The target is a bacterial EthD family reductase.

Target sequence: MVVVSVFYPISGSTFFDMNYYLTSHVPLVQRLLEPMGLRQTTVLRGTASGSGGPPDYYLIADLFFDDAETMGAALAAHGPETQADIAQFTDSAPIIQISEVIDL

Starting nanobody (VHH), numbered sequentially along the chain: QVQLQESGGGLVQPGGSLRLSCAASGFTERILADSWVRQAPGEGREWVSTIQRRGGRTYYADSVEGRFTIARDNVKNTLYLLMDSLKSDDTAVYYCARAGWDGLSGFLIYWGQGTQVTVSS

Computed backbone of the complex, before any changes:
Amino acid sequence: MVVVSVFYPISGSTFFDMNYYLTSHVPLVQRLLEPMGLRQTTVLRGTASGSGGPPDYYLIADLFFDDAETMGAALAAHGPETQADIAQFTDSAPIIQISEVIDL
Amino acid sequence: QVQLQESGGGLVQPGGSLRLSCAASGFTERILADSWVRQAPGEGREWVSTIQRRGGRTYYADSVEGRFTIARDNVKNTLYLLMDSLKSDDTAVYYCARAGWDGLSGFLIYWGQGTQVTVSS
């Protein structure tokens, strides 16, 4: 299982429209990617830094796929459209990390 | 220097058929999937179809499902789009795209130059 993690840094950003993100962007992502094998979406809202003080990210979104080929097909088909929508809710430059789930 | 080159476009009447080809060369990274994307005049790009590199699983946009077939020849490193029952709404420039994975550079999408398909009565 692979995960696409999208981090939205607060540093260098002036806004993040949480309402648009939750009511428009997430539904768009799910509508486009679920037919292509997106299994689960998790959104983690930043509340604090572990070292104290404000969080480093507005939020972290995790997109779960069965394997890299399924993820690659989904992102090739719809990645550009979903990335273009980011400007509608933030000027944050997302950091994207792709990870493999390690079963414990 | 990676390259994707489309060919096989042209003028066809409604109900007709075409086969598009996309020749790929110069790729050294892991290839995840290949796609066809089209752009009609004055419109944004519209995804058409995708095939996974491993297993050959295929996906189609609702607007083309049942009429178009994506296929891949791994020996020739060539992607195909078989288009049947063409409609005027299928008129567009068709691009092939390749999704690659490089452990240092991450996820990358490469684009071809495009080939024109015109469906005209």
């Amino acid at each position: 299982m692979v995960v696409v993690s999208v981090f939205y840094p607060i540093s260098g950003s002036t806004f993040f429209d949480m309402n648009y993100y939750l009511t428009s962007h997430v539904p768009l992502v799910q509508r486009l990617l679920e037919p292509m094998g997106l299994r689960q979406t998790t959104v983690l809202r930043g509340t604090a830094s572990g070292s104290g003080g404000p969080p480093d990210y507005y939020l972290i979104a995790d997109l779960f796929f069965d394997d890299a080929e399924t993820m690659g097909a989904a992102l090739a088909a719809h990645g550009p459209e979903t990335q273009a929508d980011i400007a509608q809710f933030t000027d944050s430059a997302p950091i994207i990390q792709i990870s493999e789930v390690i079963d414990l | 220097q990676v390259q994707l080159q489309e060919s096989g476009g042209g003028l066809v009447q409604p109900g007709g058929s075409l086969r598009l080809s996309c020749a790929a060369s110069g790729f050294t990274e892991r290839i995840l999937a290949d796609s066809w994307v089209r752009q009609a005049p004055g419109e944004g790009r519209e995804w058409v179809s995708t095939i996974q590199r491993r297993g050959g699983r295929t996906y189609y946009a609702d607007s083309v499902e049942g009429r178009f077939t994506i296929a891949r020849d791994n020996v020739k490193n060539t992607l195909y789009l078989l288009m049947d029952s063409l409609k005027s709404d299928d008129t567009a420039v068709y691009y092939c795209a390749r999704a690659g994975w490089d452990g240092l550079s991450g996820f990358l999408i490469y684009w071809g130059q495009g080939t024109q398909v015109t469906v005209s009565s």

All structures and outcomes here are computed: statements about binding reflect the predicted quality of the interface and have not been tested by experiment.

## Round 1: W101L

From what the model says, W101L likely enhances binding. In the binder's CDR3, W101 rests against target I98, whereas the smaller leucine only grazes it. A lighter contact does not itself explain the gain, though the bulky indole may be awkward to accommodate here. This variant becomes the working design.

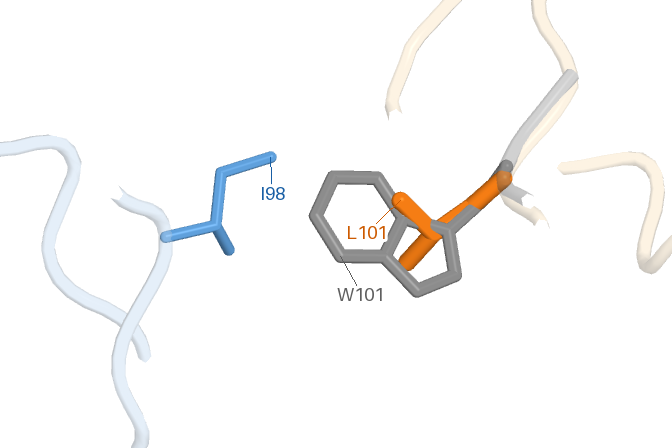
W101L beside target I98, with the old side chain in gray, the new one in orange and the target in blue. These views use one predicted model apiece and draw its polar contacts as dashes; only those that persist from model to model count as bonds in the text.

## Round 2: R30E/Y59A/F107N

The predicted affinity of the R30E/Y59A/F107N variant comes out far behind that of the working design. In CDR1, R30 loses its salt bridge to target E69, and its replacement carries the same charge as that partner. In CDR2, alanine loses the contact Y59 makes with target M36. In CDR3, asparagine gives up the hold of F107 on target M71, G72, L75 and I98. The binder shifts and finds other contacts, but these evidently do not compensate. Any of the changes could be responsible, and none is kept.

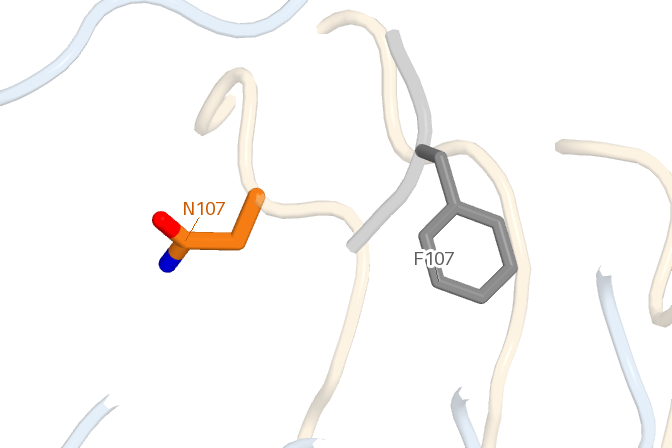
F107N, with the old binder laid onto the new pose.

## Round 3: F107W

The predicted outcome of F107W for engagement of the target is a large loss. Phenylalanine spans the largely nonpolar patch of target M71, G72, L75 and I98, while tryptophan retains only L75. New contacts elsewhere, with target A76 and P80, do not make up for this. The larger ring probably fits the patch poorly, so being aromatic is not enough. F107 stays.

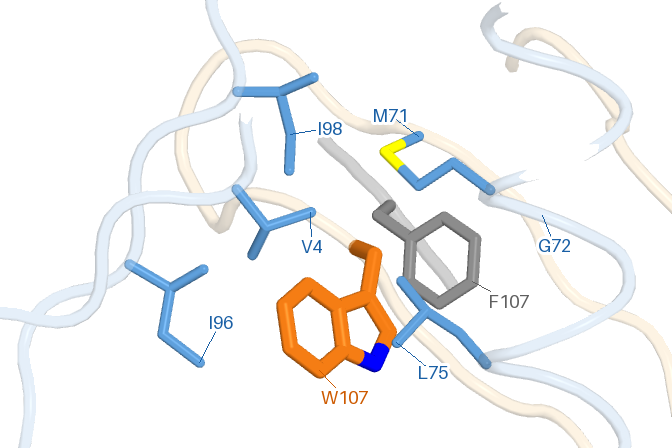
F107W among target V4, M71, G72, L75, I96 and I98.

## Round 4: L32I/R54G/F107Y

After L32I/R54G/F107Y, the binder likely binds much more loosely. In the working design, L32 of CDR1 lies against target A68, E69 and G72, R54 of CDR2 leans on E69, and F107 covers its patch. The variant cannot be placed reliably, so its contacts are unknown. It alters branching, removes a long side chain and adds a hydroxyl all at once, and the set is discarded.

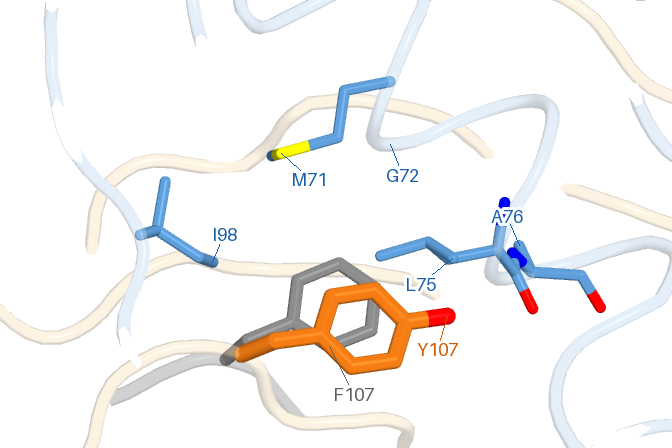
F107Y with target M71, G72, L75, A76 and I98.

## Round 5: R30N/I109V

The binder bearing R30N/I109V is predicted to underperform the working design by a wide margin. Short, neutral asparagine cannot maintain the salt bridge to target E69. In CDR3, valine is one carbon smaller than I109 and loses its contact with target A76. Both side chains seem to fall short of their partners, although their costs cannot be separated. Neither is kept.

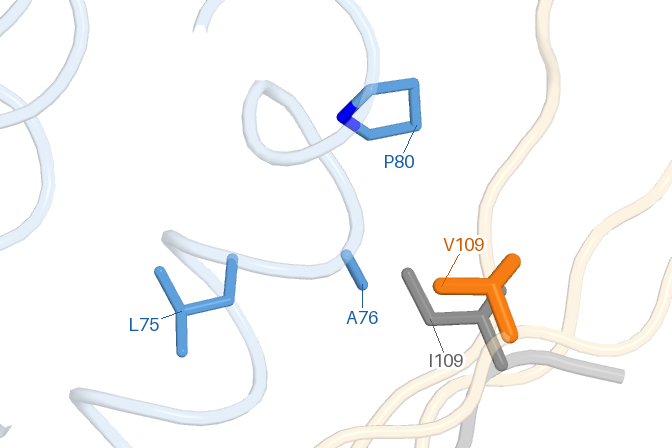
I109V near target L75, A76 and P80.

## Round 6: L32I

According to the model, L32I alone likely diminishes binding sharply. Isoleucine still meets target E69 and G72 but no longer reaches A68, and new contacts elsewhere with target A73 and P80 do not rescue it. The two side chains match in size and differ in where they branch. Branching next to the backbone probably suits this stretch of target helix poorly, and L32 stays.

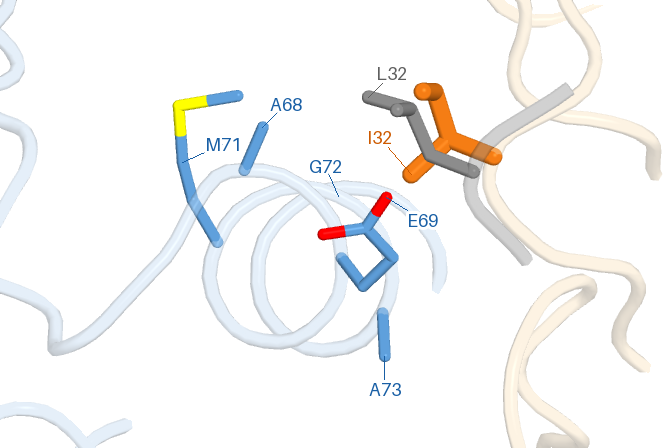
L32I against target A68, E69, M71, G72 and A73.

## Round 7: F107T

Set against the working design, the computed affinity of the F107T variant comes out far behind. Threonine makes no lasting contact with the patch around target L75 that phenylalanine covers. Binder S35 gains a hydrogen bond to the backbone of target A76, and binder A99 meets target G72, but these appear to be poor substitutes for burying a nonpolar ring. The change is dropped.

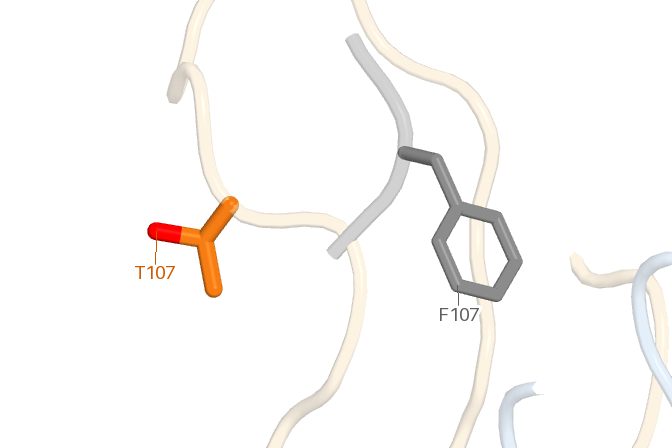
F107T, with the old binder superimposed on the new pose.

## Round 8: S35W/Y59F/I109L

For engagement of the target, S35W/Y59F/I109L is a large predicted loss. Beforehand, S35 of CDR1 just brushes target A76, binder I109 sits against that same residue, and binder Y59 lies on target M36. No dependable arrangement emerges for the variant. Tryptophan in place of a small serine could crowd the helix, but that is conjecture, and all three changes are set aside.

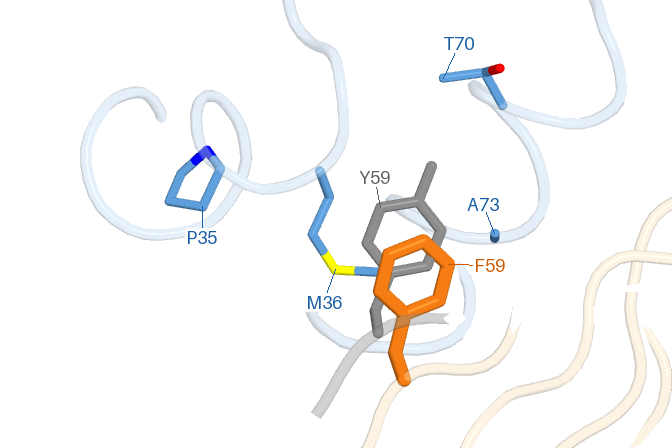
Y59F with target P35, M36, T70 and A73.

## Round 9: R30L/L32F

After R30L/L32F, the binder is expected to bind far more loosely. Leucine cannot form the salt bridge to target E69. Binder F32 keeps target A68 and G72 but trades E69 for M71, while binder F107 loses G72. The new ring may disturb F107 on their shared stretch of helix, though the missing charge could also matter. The working design is unchanged.

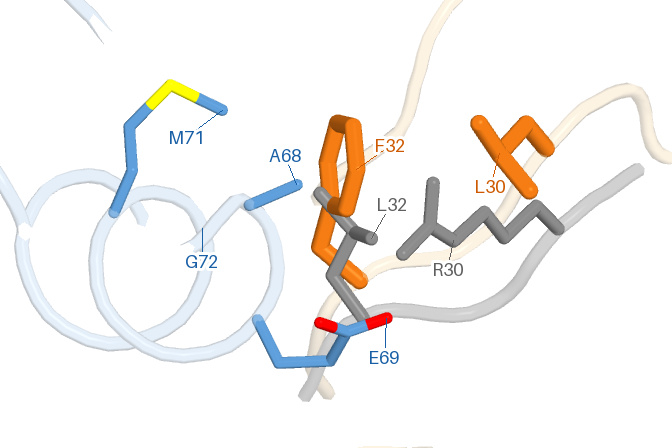
L32F and R30L beside target A68, E69, M71 and G72.

## Round 10: L101D/L104G/I109E

In the prediction, the binder bearing L101D/L104G/I109E greatly underperforms the working design. Of the original CDR3 residues, L101 grazes target I98, L104 has no consistent partner and I109 touches target A76. The variant's placement is too uncertain to read contacts from. Putting acids near nonpolar surface and loosening the loop with glycine are both plausible costs. The changes are not kept.

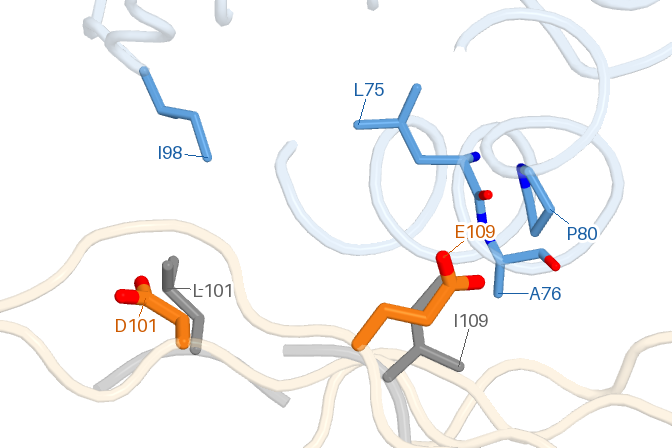
I109E and L101D with target L75, A76, P80 and I98.

## Round 11: A33V/F107L/I109D

From what the model says, A33V/F107L/I109D likely has little net effect on binding. In CDR1, valine adds target G72 to the contact alanine makes with A73. Binder L107 leaves the phenylalanine's patch for target P80, and D109 loses target A76.

The binder also repositions, bringing its L104 onto target I98, L108 onto A76 and Y59 onto A73. These substitute contacts may explain why losing F107 is tolerated in this combination. With no gain, the working design stands.

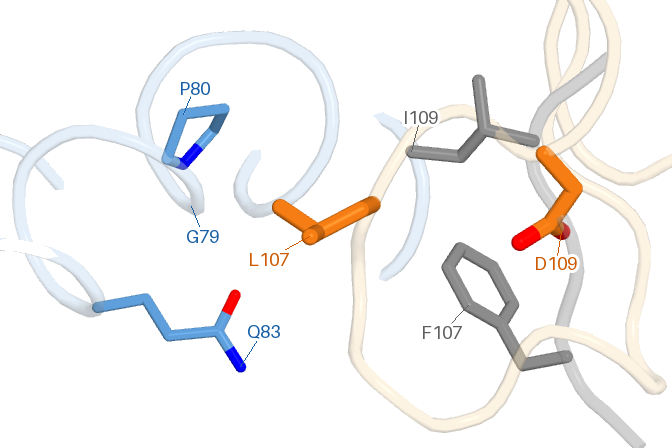
F107L and I109D near target G79, P80 and Q83, with the old binder laid onto the new pose.

## Round 12: R53Y/G55S

The modelled affinity of the R53Y/G55S variant comes out ahead of the working design's. Neither original CDR2 residue has a stable contact, but now Y53, S55 and the intervening R54 make backbone hydrogen bonds to target E69. The salt bridge from binder R30 to E69 disappears, so it is dispensable in this setting.

Because the new bonds involve backbone, the changes probably help by shaping the loop around the glutamate. The credit cannot be divided, and both join the working design.

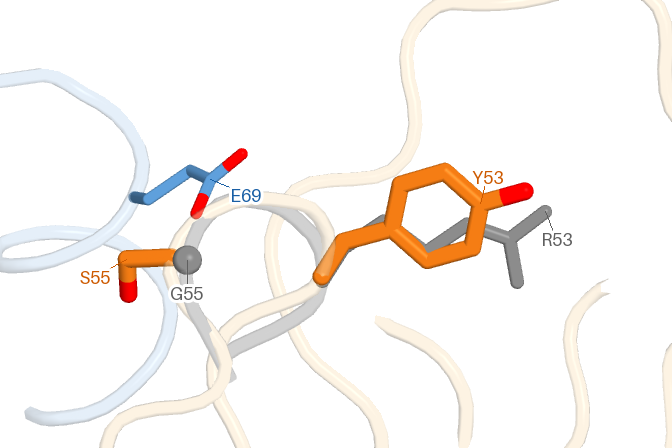
R53Y and G55S around target E69.

## Round 13: I31K/F107Y

The computed outcome of I31K/F107Y for target engagement is a loss. Position 31 in CDR1 only skims target E69 with either side chain. Binder Y107 keeps target L75 and hydrogen bonds to the backbone of G72 and A76, but it loses I98, and binder I109 comes off A76. A hydroxyl must shed water to bond at an interface, so the new bonds may not repay the lost packing. The lysine could contribute too, and neither change is kept.

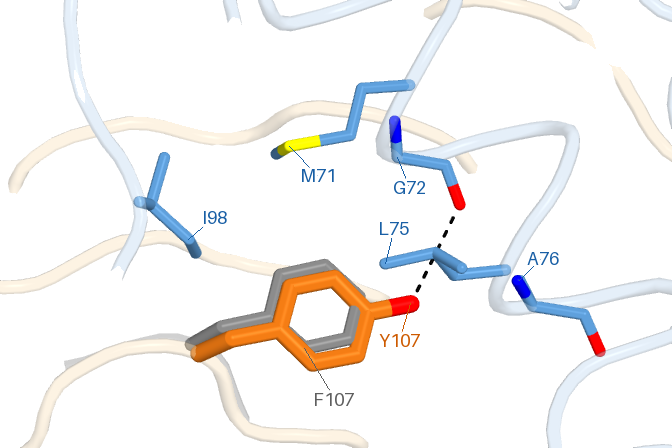
F107Y among target M71, G72, L75, A76 and I98.

## Round 14: Q52L

After Q52L, the binder is predicted to bind much more loosely. Q52 in CDR2 lies against target E69 and hydrogen bonds to T70. Leucine preserves the packing but has no polar group for the bond. As this is a single change, it suggests that the glutamine's amide matters a great deal. Q52 stays.

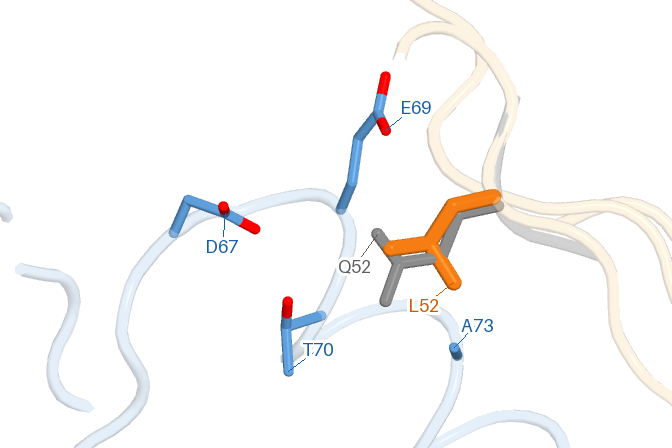
Q52L beside target D67, E69, T70 and A73.

## Round 15: Q52T/F107H

The binder bearing Q52T/F107H is expected to underperform the working design severely. Threonine hydrogen bonds to target E69 instead of T70, and the more polar histidine leaves the nonpolar patch, just brushing target Q83. In the altered pose, binder S35 bonds to the backbone of target A76 and A77, but binder L32 and Y53 lose their contacts with E69, and I109 loses A76. Two anchors seem to be weakened together, and the pair is rejected.

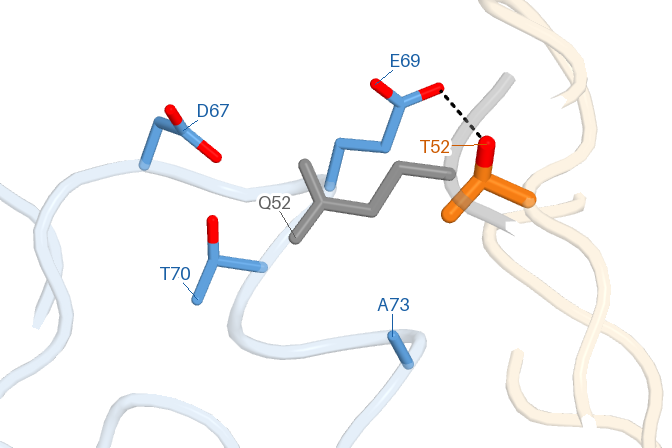
Q52T with target D67, E69, T70 and A73.

## Round 16: Q52S/Y53N

The model indicates that Q52S/Y53N likely diminishes binding. Serine appears too short to bond to target T70 and only grazes E69 and A73. Binder N53 loses the backbone hydrogen bond to E69, and I109 slips from target A76. Polarity alone seems insufficient in CDR2 without suitable reach and loop shape. Q52 and Y53 remain.

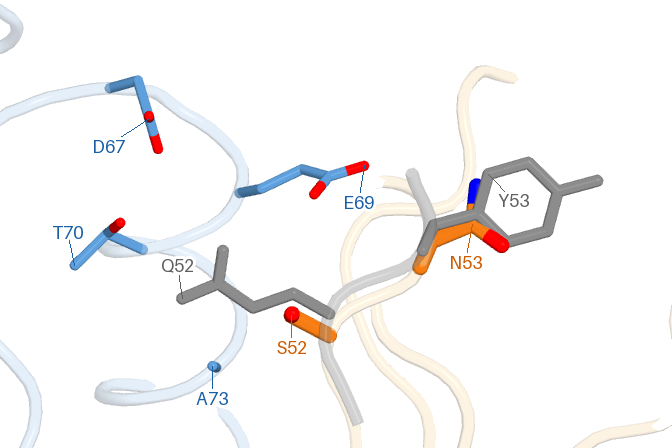
Q52S and Y53N near target D67, E69, T70 and A73.

## Round 17: G100V/L108I/I109Q

Set against the working design, the G100V/L108I/I109Q variant comes out ahead in predicted affinity. CDR3 positions 100 and 108 have no persistent target contact before or after, and glutamine rests on target A76 as isoleucine does. The contacts therefore do not explain the gain. Replacing glycine and adding beta-branched residues might steady the loop. All three changes enter the working design.

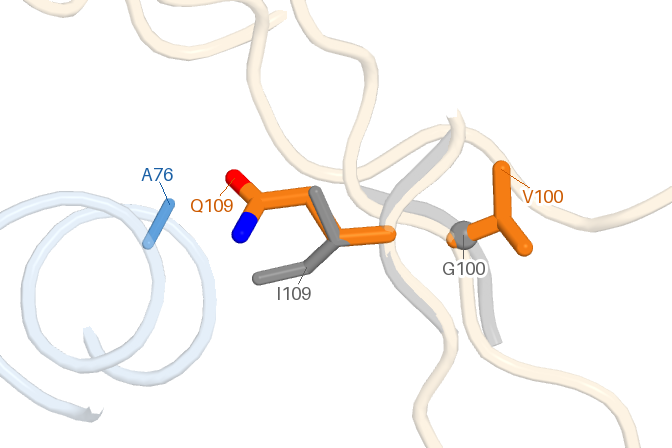
I109Q and G100V with target A76.

## Round 18: A33V/Y53S/Y59L

For engagement of the target, the modelled outcome of A33V/Y53S/Y59L is a large loss. Valine again adds target G72 to A73, and leucine keeps the tyrosine's contact with target M36, but serine loses the backbone bond to target E69. Unchanged binder residues also suffer: L32 loses E69, framework W47 loses target H78, and Q52 loses its bond to T70. This wider disturbance may account for the result, but it cannot be traced to one change. None is kept.

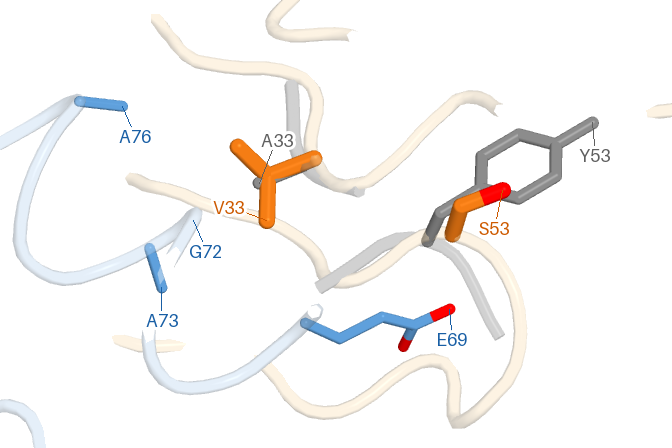
A33V and Y53S beside target E69, G72, A73 and A76.

## What this target wants

The best design carries R53Y/G55S/G100V/W101L/L108I/I109Q. Its interface is confidently modelled, and it is predicted to bind far better than the starting nanobody.

Final sequence: QVQLQESGGGLVQPGGSLRLSCAASGFTERILADSWVRQAPGEGREWVSTIQYRSGRTYYADSVEGRFTIARDNVKNTLYLLMDSLKSDDTAVYYCARAVLDGLSGFIQYWGQGTQVTVSS

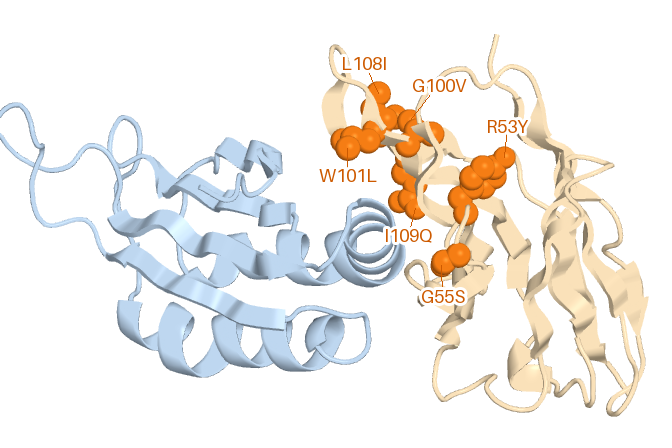
The final complex, with the target in pale blue, the binder in pale orange and side chains that differ from the start as orange spheres.

The predictions favor a binder that covers the helical surface from target A68 to H78, along with nearby M36. At the polar end, they favor glutamine at binder position 52 to bond with target T70, and a CDR2 loop of Y53, R54 and S55 whose backbone engages target E69. With that arrangement, the salt bridge from binder R30 is no longer seen, although no variant tests replacing R30 alone.

Along the nonpolar surface, the predictions favor closely fitting shapes: leucine at binder position 32 against target A68, E69 and G72, and phenylalanine at 107 against G72 and L75. The binder's small A33 and T50 meet target A73, while its aromatic W47 and Y59 cover target M36, with W47 extending to A77 and H78. In CDR3, leucine is preferred to tryptophan at 101, and either isoleucine or glutamine at 109 can reach target A76.

The predictions argue against isoleucine at binder position 32, against giving up the amide at 52, and against larger or more polar residues at 107. Leucine at 107 only breaks even, and does so alongside other changes in a different pose. An added contact or hydrogen bond is a poor guide to predicted binding when it comes at the expense of these anchors.